# Tuning a nanobody against E2 family protein E

The target is bacterial E2 family protein E: MSILERHFQDISKKHPNATLELQSGGTAVVSMPAVQLPKGWNRAEVGIKFVVPAGYPQAAPDCFWAEPALALEHGGTPQNTGQQATPGVPSEWLWFSWHPSTWKPNSDNLLTYLNVIRRRLGEAR

The starting nanobody, numbered sequentially along its chain: DVQLQESGGGLVQAGGSLRLSCAASGSISSFLMVGWWRQAPGKEREFVARIFSNGDTQLADSVKGRFTISIDSAENTLALQMNRLKPEDTAVYYCFAQRRRSYWGQGTQVTVSS

Co-folded model of the target and the binder:
């Protein structure tokens, strides 16, 4: 069992609907179909995807994508967003330019990175 | 690619039992994990039970004590033994396997009448 597979097993225990898709170039895509959102967004929950780099865990995951319908509650575009084509993520998905402030390869994992994403989504801006 | 085929679904009275099976075209012991999800009409698909390649098992709280998941290595099948069934267990049950990719079966209907 690879480090990525063990880390995916751990996140799956907390988030049973998470899925993993290995890519031919050595990256992987993690999908979370229903991340809860606070007030200020146009929906109560959203599907997200993020890419695990081939050098994981020495290289951190970076950025994430959300379902294309995600917007602020009055229809505005969230900050830190754009379009970024990436293998394994549908081209219409909303890209978030968002990054971990620190990454410790020996202790951080997929749950650590999911929490980075959830902190961004916790602020409807 | 991996083919998954469920069987064993059907109509059963509340309190009854059913055993679901999932046949895989590849060696079932080679997957990172295998398991069962279900989807009731108008609801999102939800986790039921799974086995990881290291032998760890997990069951949803709603089925603990009633459902048992197992692998028959000789038959290369995943099984779900469902006891003390409730009307709330009515759903399409899907076999799931994770290797390089995620694979789903077509599903088998379980209907529990009151």
């Amino acid at each position: 069992m690879s480090i990525l597979e063990r880390h995916f097993q751990d996140i799956s225990k907390k988030h049973p609907n998470a899925t993993l898709e290995l890519q031919s170039g050595g990256t992987a895509v993690v999908s979370m179909p229903a991340v809860q959102l606070p007030k200020g967004w146009n929906r109560a929950e959203v599907g997200i995807k993020f890419v695990v780099p081939a050098g994981y865990p020495q290289a951190a995951p970076d950025c994430f994508w959300a379902e294309p319908a995600l917007a602020l509650e009055h229809g505005g575009t969230p900050q830190n967003t754009g379009q970024q084509a990436t293998p394994g993520v549908p081209s219409e998905w909303l890209w978030f330019s968002w990054h971990p402030s620190t990454w410790k390869p020996n202790s951080d994992n997929l749950l650590t990175y999911l929490n980075v994403i959830r902190r961004r989504l916790g602020e409807a801006r | 690619d991996v083919q998954l085929q469920e069987s064993g679904g059907g109509l059963v009275q509340a309190g009854g039992s059913l055993r679901l099976s999932c046949a895989a075209s590849g060696s079932i012991s080679s997957f990172l994990m295998v398991g069962w999800w279900r989807q009731a009409p108008g609801k999102e698909r939800e986790f039921v039970a799974r086995i990881f390649s290291n032998g760890d098992t997990q069951l949803a709280d709603s089925v603990k004590g009633r459902f048992t998941i197992s692998i028959d290595s000789a038959e290369n099948t995943l099984a779900l033994q469902m006891n003390r069934l409730k009307p709330e267990d009515t759903a399409v049950y899907y076999c799931f396997a994770q290797r390089r990719r995620s694979y789903w079966g077509q599903g088998t209907q379980v209907t529990v009448s009151s």

Every structure and outcome here is computed, and none has been measured at the bench.

1. We begin with R100L, in CDR3. Binding-wise, this variant is predicted to be greatly improved. The arginine lies against target L22, shares a backbone hydrogen bond with it, and reaches the backbone of target Q23. Leucine gives up Q23, keeps both links to L22 and also rests against target E5. Elsewhere, binder Q98 settles onto target F8. A compact, greasy side chain probably suits this patch better than a long, charged one. R100L goes into the running best.

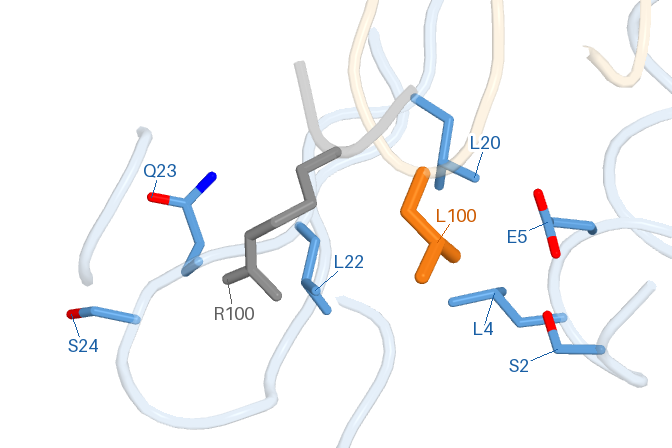
R100L near target L4, E5, L20, L22 and Q23, with the old side chain gray, the new one orange and the target's residues blue. Dashes in these pictures mark polar contacts in a single prediction; the discussion ignores those that don't recur across predictions.

2. Next comes Q98F, also in CDR3. Think of it as a large downgrade to predicted binding. The glutamine touches target F8 and L20 and hydrogen-bonds to the L20 backbone. Phenylalanine might seem at home there, yet no reliable complex emerges. Its ring cannot supply that hydrogen bond and may be too bulky. We keep Q98.

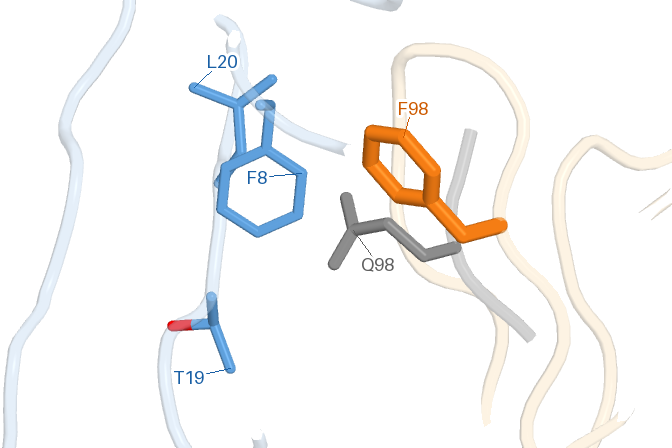
Q98F beside target F8, T19 and L20.

3. Now we look at R50S+R101Y. The predicted call is that it reduces binding. In CDR2, R50 hydrogen-bonds to target S12 and leans on P16, while in CDR3, R101 only grazes target L20, E21 and L22. The variant docks differently: S50 has no lasting contact, and Y101 hydrogen-bonds to target A85 and T86. Losing the arginine's reach at 50 could release the original pose, but we cannot separate the swaps. Neither is kept.

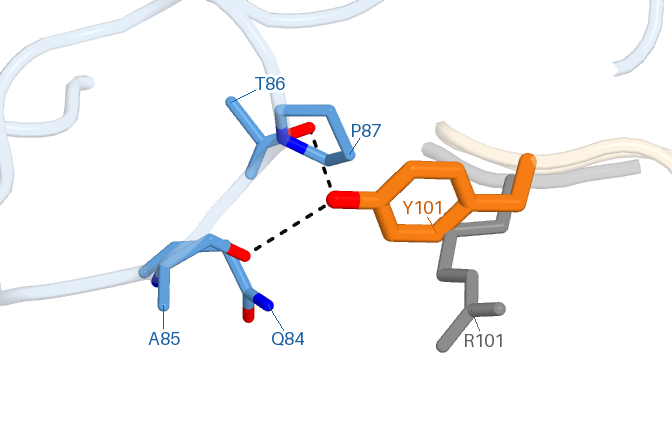
R101Y near target Q84, A85, T86 and P87, with the earlier binder superimposed on this variant's pose.

4. In this model, R50G+R101Y appears to leave the binder much worse at binding the target, and no pose is convincing. Glycine has no side chain to replace R50's contacts with target S12 and P16, and it may loosen the binder's own strand. The tyrosine is here again, so the blame remains shared. The running best stands.

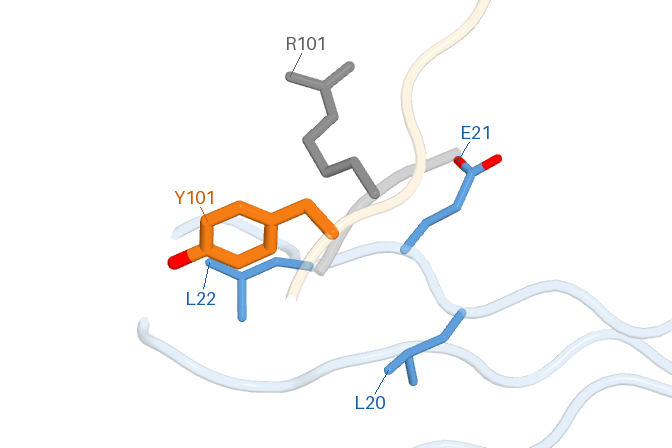
R101Y beside target L20, E21 and L22.

5. Over in CDR1, the L32K mutation severely compromises predicted affinity for the target. The leucine nestles against target M1, F8 and Q9, and with lysine the model cannot settle on a complex. The likely cost is pressing a charge against methionine and phenylalanine, which cannot make up for the water it sheds. L32 stays.

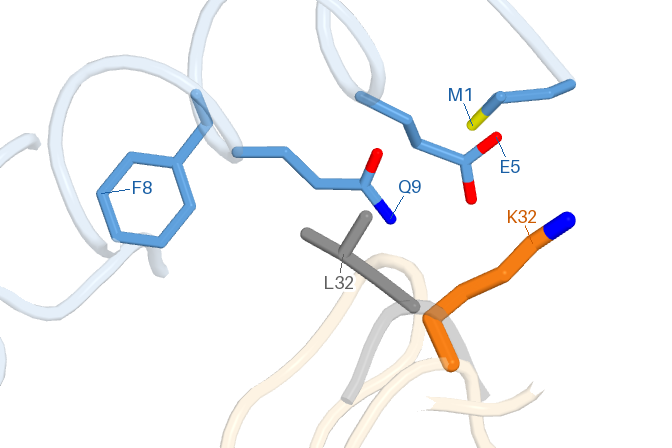
L32K near target M1, E5, F8 and Q9.

6. Back in CDR2, we have D56E. Binding-wise, the variant is predicted to be essentially unchanged. Aspartate forms a salt bridge with target K13, and so does glutamate. A flexible lysine can presumably meet either length of acid. With no clear gain, the running best keeps D56.

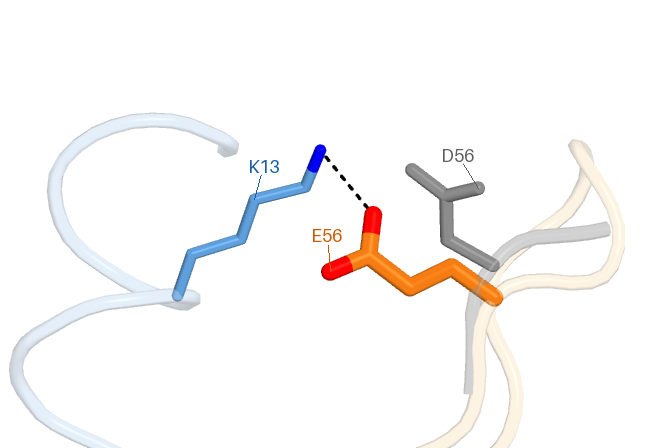
D56E beside target K13.

7. Take R99W, in CDR3, and think of it as a major downgrade to modelled binding. The arginine only brushes target E5 and L20, yet tryptophan leaves us without a trustworthy pose. Such light contacts explain little, though a big, rigid ring may crowd the loop, and it removes a positive charge near E5. We set it aside.

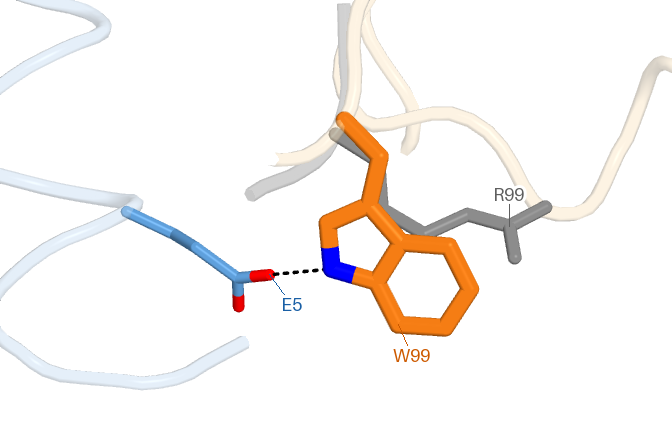
R99W beside target E5.

8. We look at R101N, and the prediction is that it sharply reduces binding. R101 merely skims target L20, E21 and L22, but with asparagine there is no dependable docking. The contacts don't account for so large an effect, and R101 stays.

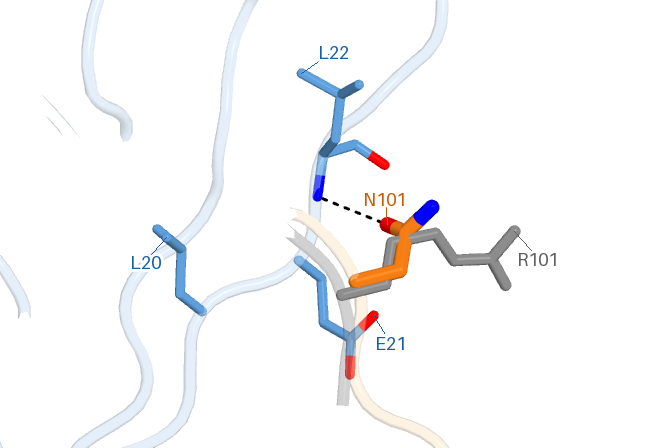
R101N beside target L20, E21 and L22.

9. With S53M+S102T, the model appears to leave the binder far worse at binding the target. In CDR2, S53 hardly meets target M1 and Q9, whereas methionine lies against M1. In CDR3, S102 rests on target T19 and hydrogen-bonds to E21 through both backbone and side chain. Threonine keeps a bond to E21 and finds the L20 backbone, but loses T19 and its own backbone bond to E21. Binder W37 and R50 also lose their hydrogen bonds to target N17 and S12. The new packing seems not to repay those losses, whichever swap causes them, and both are dropped.

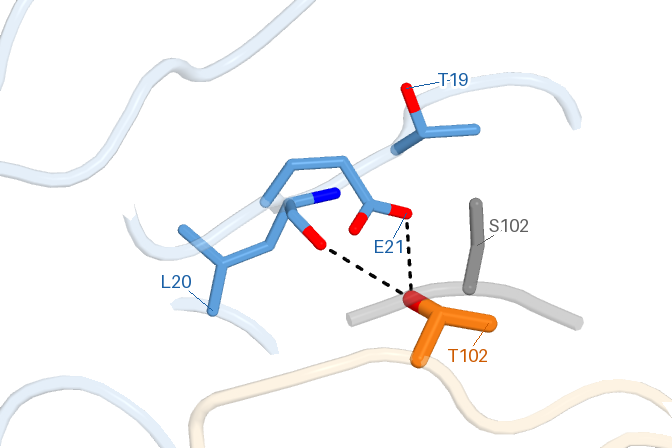
S102T beside target T19, L20 and E21.

10. The paired mutation D56E+Q58E badly compromises predicted affinity. Beforehand, D56 pairs with the charge of target K13 and Q58 hydrogen-bonds to its backbone; afterward, no credible pose remains. Since D56E alone is neutral, suspicion falls on Q58E or the combination. Glutamine can donate a hydrogen bond to a backbone carbonyl, which a charged glutamate cannot. We keep neither swap.

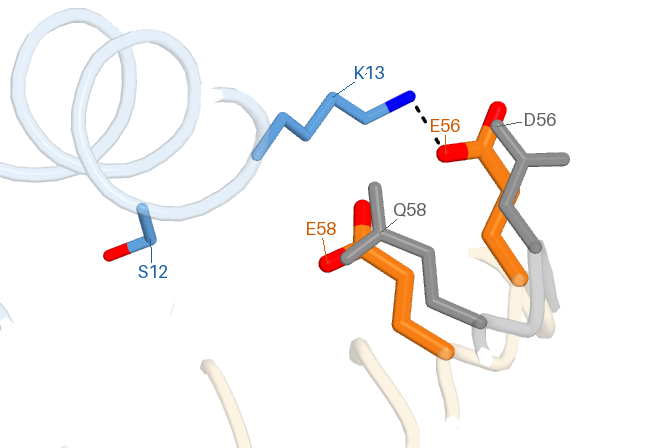
Q58E+D56E near target S12 and K13.

11. Now for R101F. Binding-wise, this variant is computed to be heavily impaired. Phenylalanine might turn the arginine's glancing contact with target L20, E21 and L22 into firm packing, but the model finds no secure placement. It may matter that, like asparagine, it offers no positive charge near E21, although the contacts give no clear reason. The running best holds.

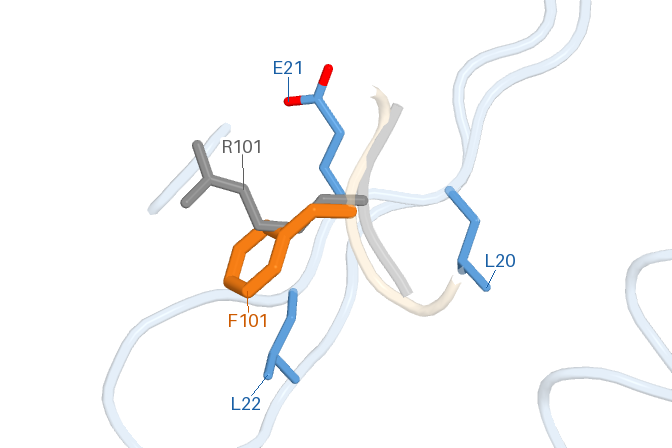
R101F beside target L20, E21 and L22.

12. Think of T57I+S102A as a steep downgrade to predicted binding. Binder position 57 makes no regular contact with either side chain. Alanine at 102 keeps the contact with target T19 and the backbone bond to E21, but lacks the hydroxyl that also bonds to E21. That loss is a plausible cause, though isoleucine could be disturbing CDR2 indirectly. Both are left behind.

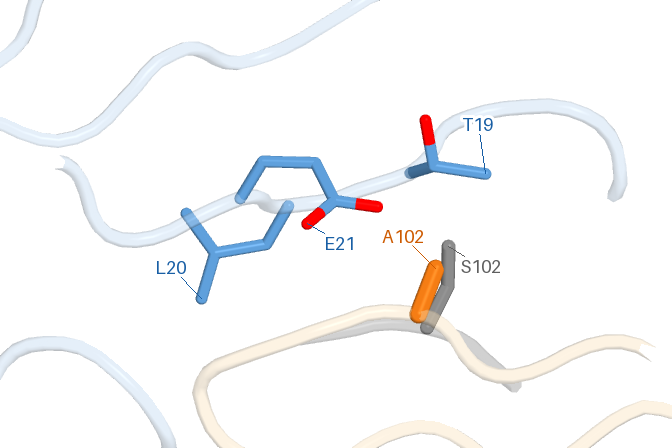
S102A beside target T19, L20 and E21.

13. We look next at L100K+S102I, where the predicted call is a drastic reduction in binding. L100 and S102 normally hold CDR3 along target T19, E21 and L22, and this variant yields no reliable pose. Lysine puts a charge back beside L22, while isoleucine trades a small hydroxyl for branched bulk. Either could be responsible, and neither goes forward.

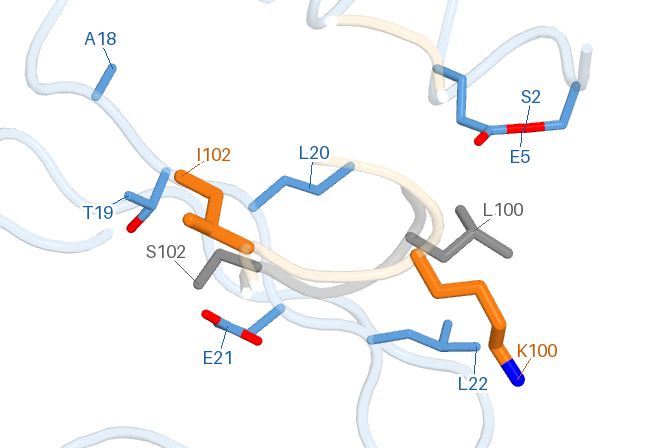
L100K+S102I near target E5, T19, L20, E21 and L22, with the variant superimposed on the earlier design's pose.

14. In this model, D56E+R99K appears to leave the binder better at binding the target. E56 preserves the salt bridge to target K13, and K99 forms one with target E5, which the arginine only brushed. Binder L32 gains a backbone hydrogen bond to target Q9, and S102 gains one to the L20 backbone. Because D56E alone is neutral, the lysine is the likelier contributor, though it is not tested by itself. Both swaps join R100L in the running best.

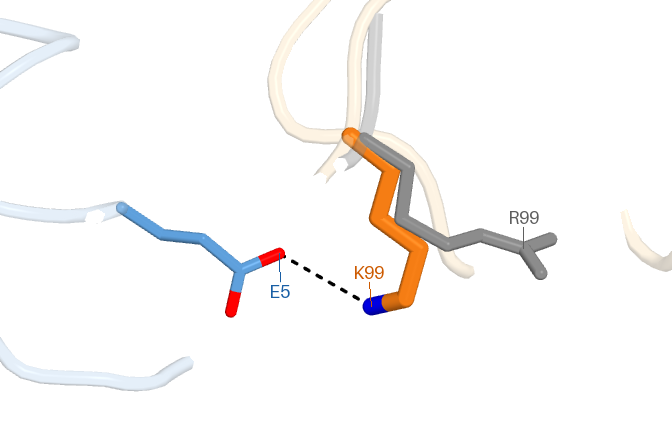
R99K beside target E5.

15. The N54D mutation, in CDR2, boosts predicted affinity for the target. Asparagine sits at the edge of contact with target K13, while aspartate, nearly the same shape, makes a salt bridge to it. Binder E56 now also lies against K13, and R50 bonds to its backbone. The added negative charge seems to draw CDR2 more snugly around this lysine. N54D joins the running best.

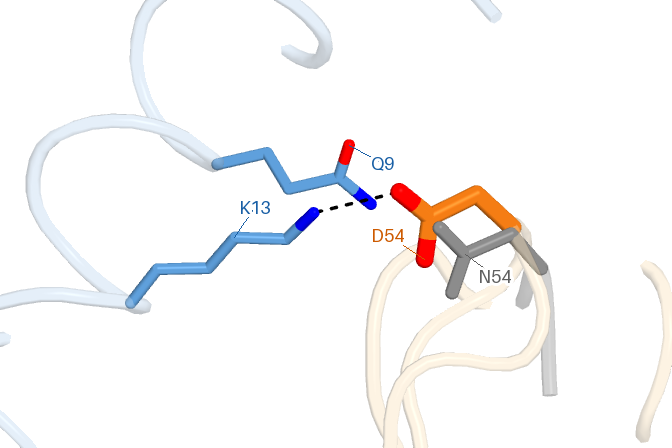
N54D near target Q9 and K13.

16. Now L100R, which restores the starting residue. Binding-wise, the variant is predicted to be strongly impaired. Arginine retains the packing and backbone bond with target L22, but loses leucine's contacts with L4 and E5. Binder L32 also lets go of target Q9. This mirrors our first variant and supports the idea that leucine better fills the space between the target's helix and strand. L100 stays.

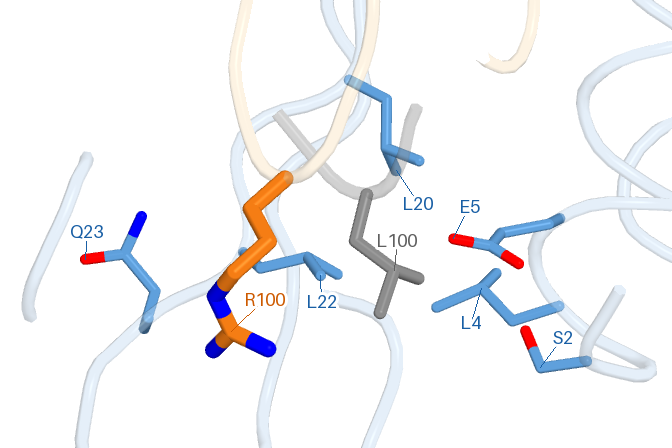
L100R near target S2, L4, E5, L20, L22 and Q23.

17. Think of R101H as a roughly neutral swap for predicted binding. Histidine hydrogen-bonds to target E21 and rests on L22, where arginine makes only fleeting contact, yet this brings no clear gain. It is tolerated where asparagine and phenylalanine are not, so neither polarity nor a ring alone explains this position. The running best keeps R101.

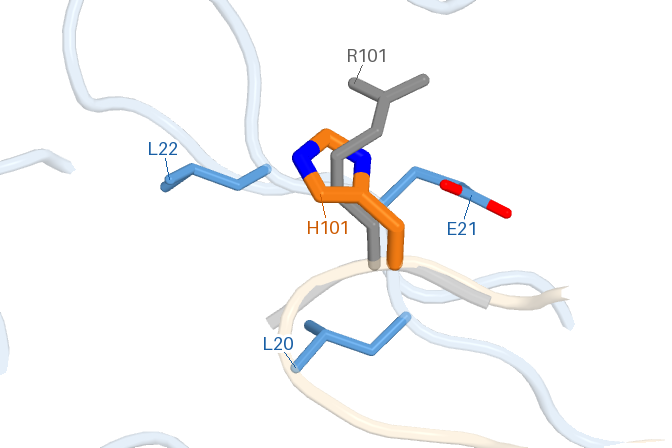
R101H beside target L20, E21 and L22.

The best design overall comes from variant 15 and carries N54D+D56E+R99K+R100L. It is predicted to bind far better than the starting nanobody, with a confidently modelled interface.

Here is its sequence: DVQLQESGGGLVQAGGSLRLSCAASGSISSFLMVGWWRQAPGKEREFVARIFSDGETQLADSVKGRFTISIDSAENTLALQMNRLKPEDTAVYYCFAQKLRSYWGQGTQVTVSS

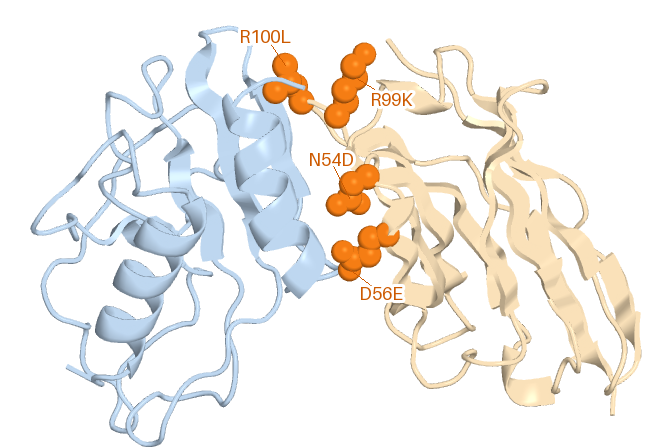
The whole final complex, with the target pale blue, the binder pale orange and the side chains that differ from the start shown as orange spheres.

So what does this target want? Along its strand from T19 to L22, the predictions favor a CDR3 held by backbone hydrogen bonds, with glutamine at binder 98, leucine at 100 and a small serine at 102. That leucine also reaches L4 and E5 on the target's helix, while binder L32 covers neighboring F8.

Around target K13, they favor acids at binder 54 and 56, with glutamine at 58 bonding to the backbone. Binder R50 and F52 hold the region around target S12, and framework residues F47 and W37, never varied here, meet target P16 and N17. Lysine looks useful at binder 99, although its bridge to target E5 is not among the final model's main contacts. Arginine or histidine serves at 101.

The predictions argue against a positive charge at binder 32 or 100, bulky aromatics at 98 or 99, and asparagine or phenylalanine at 101. They also suggest caution about shortening R50, making Q58 acidic or replacing S102, though we see those changes only in paired swaps.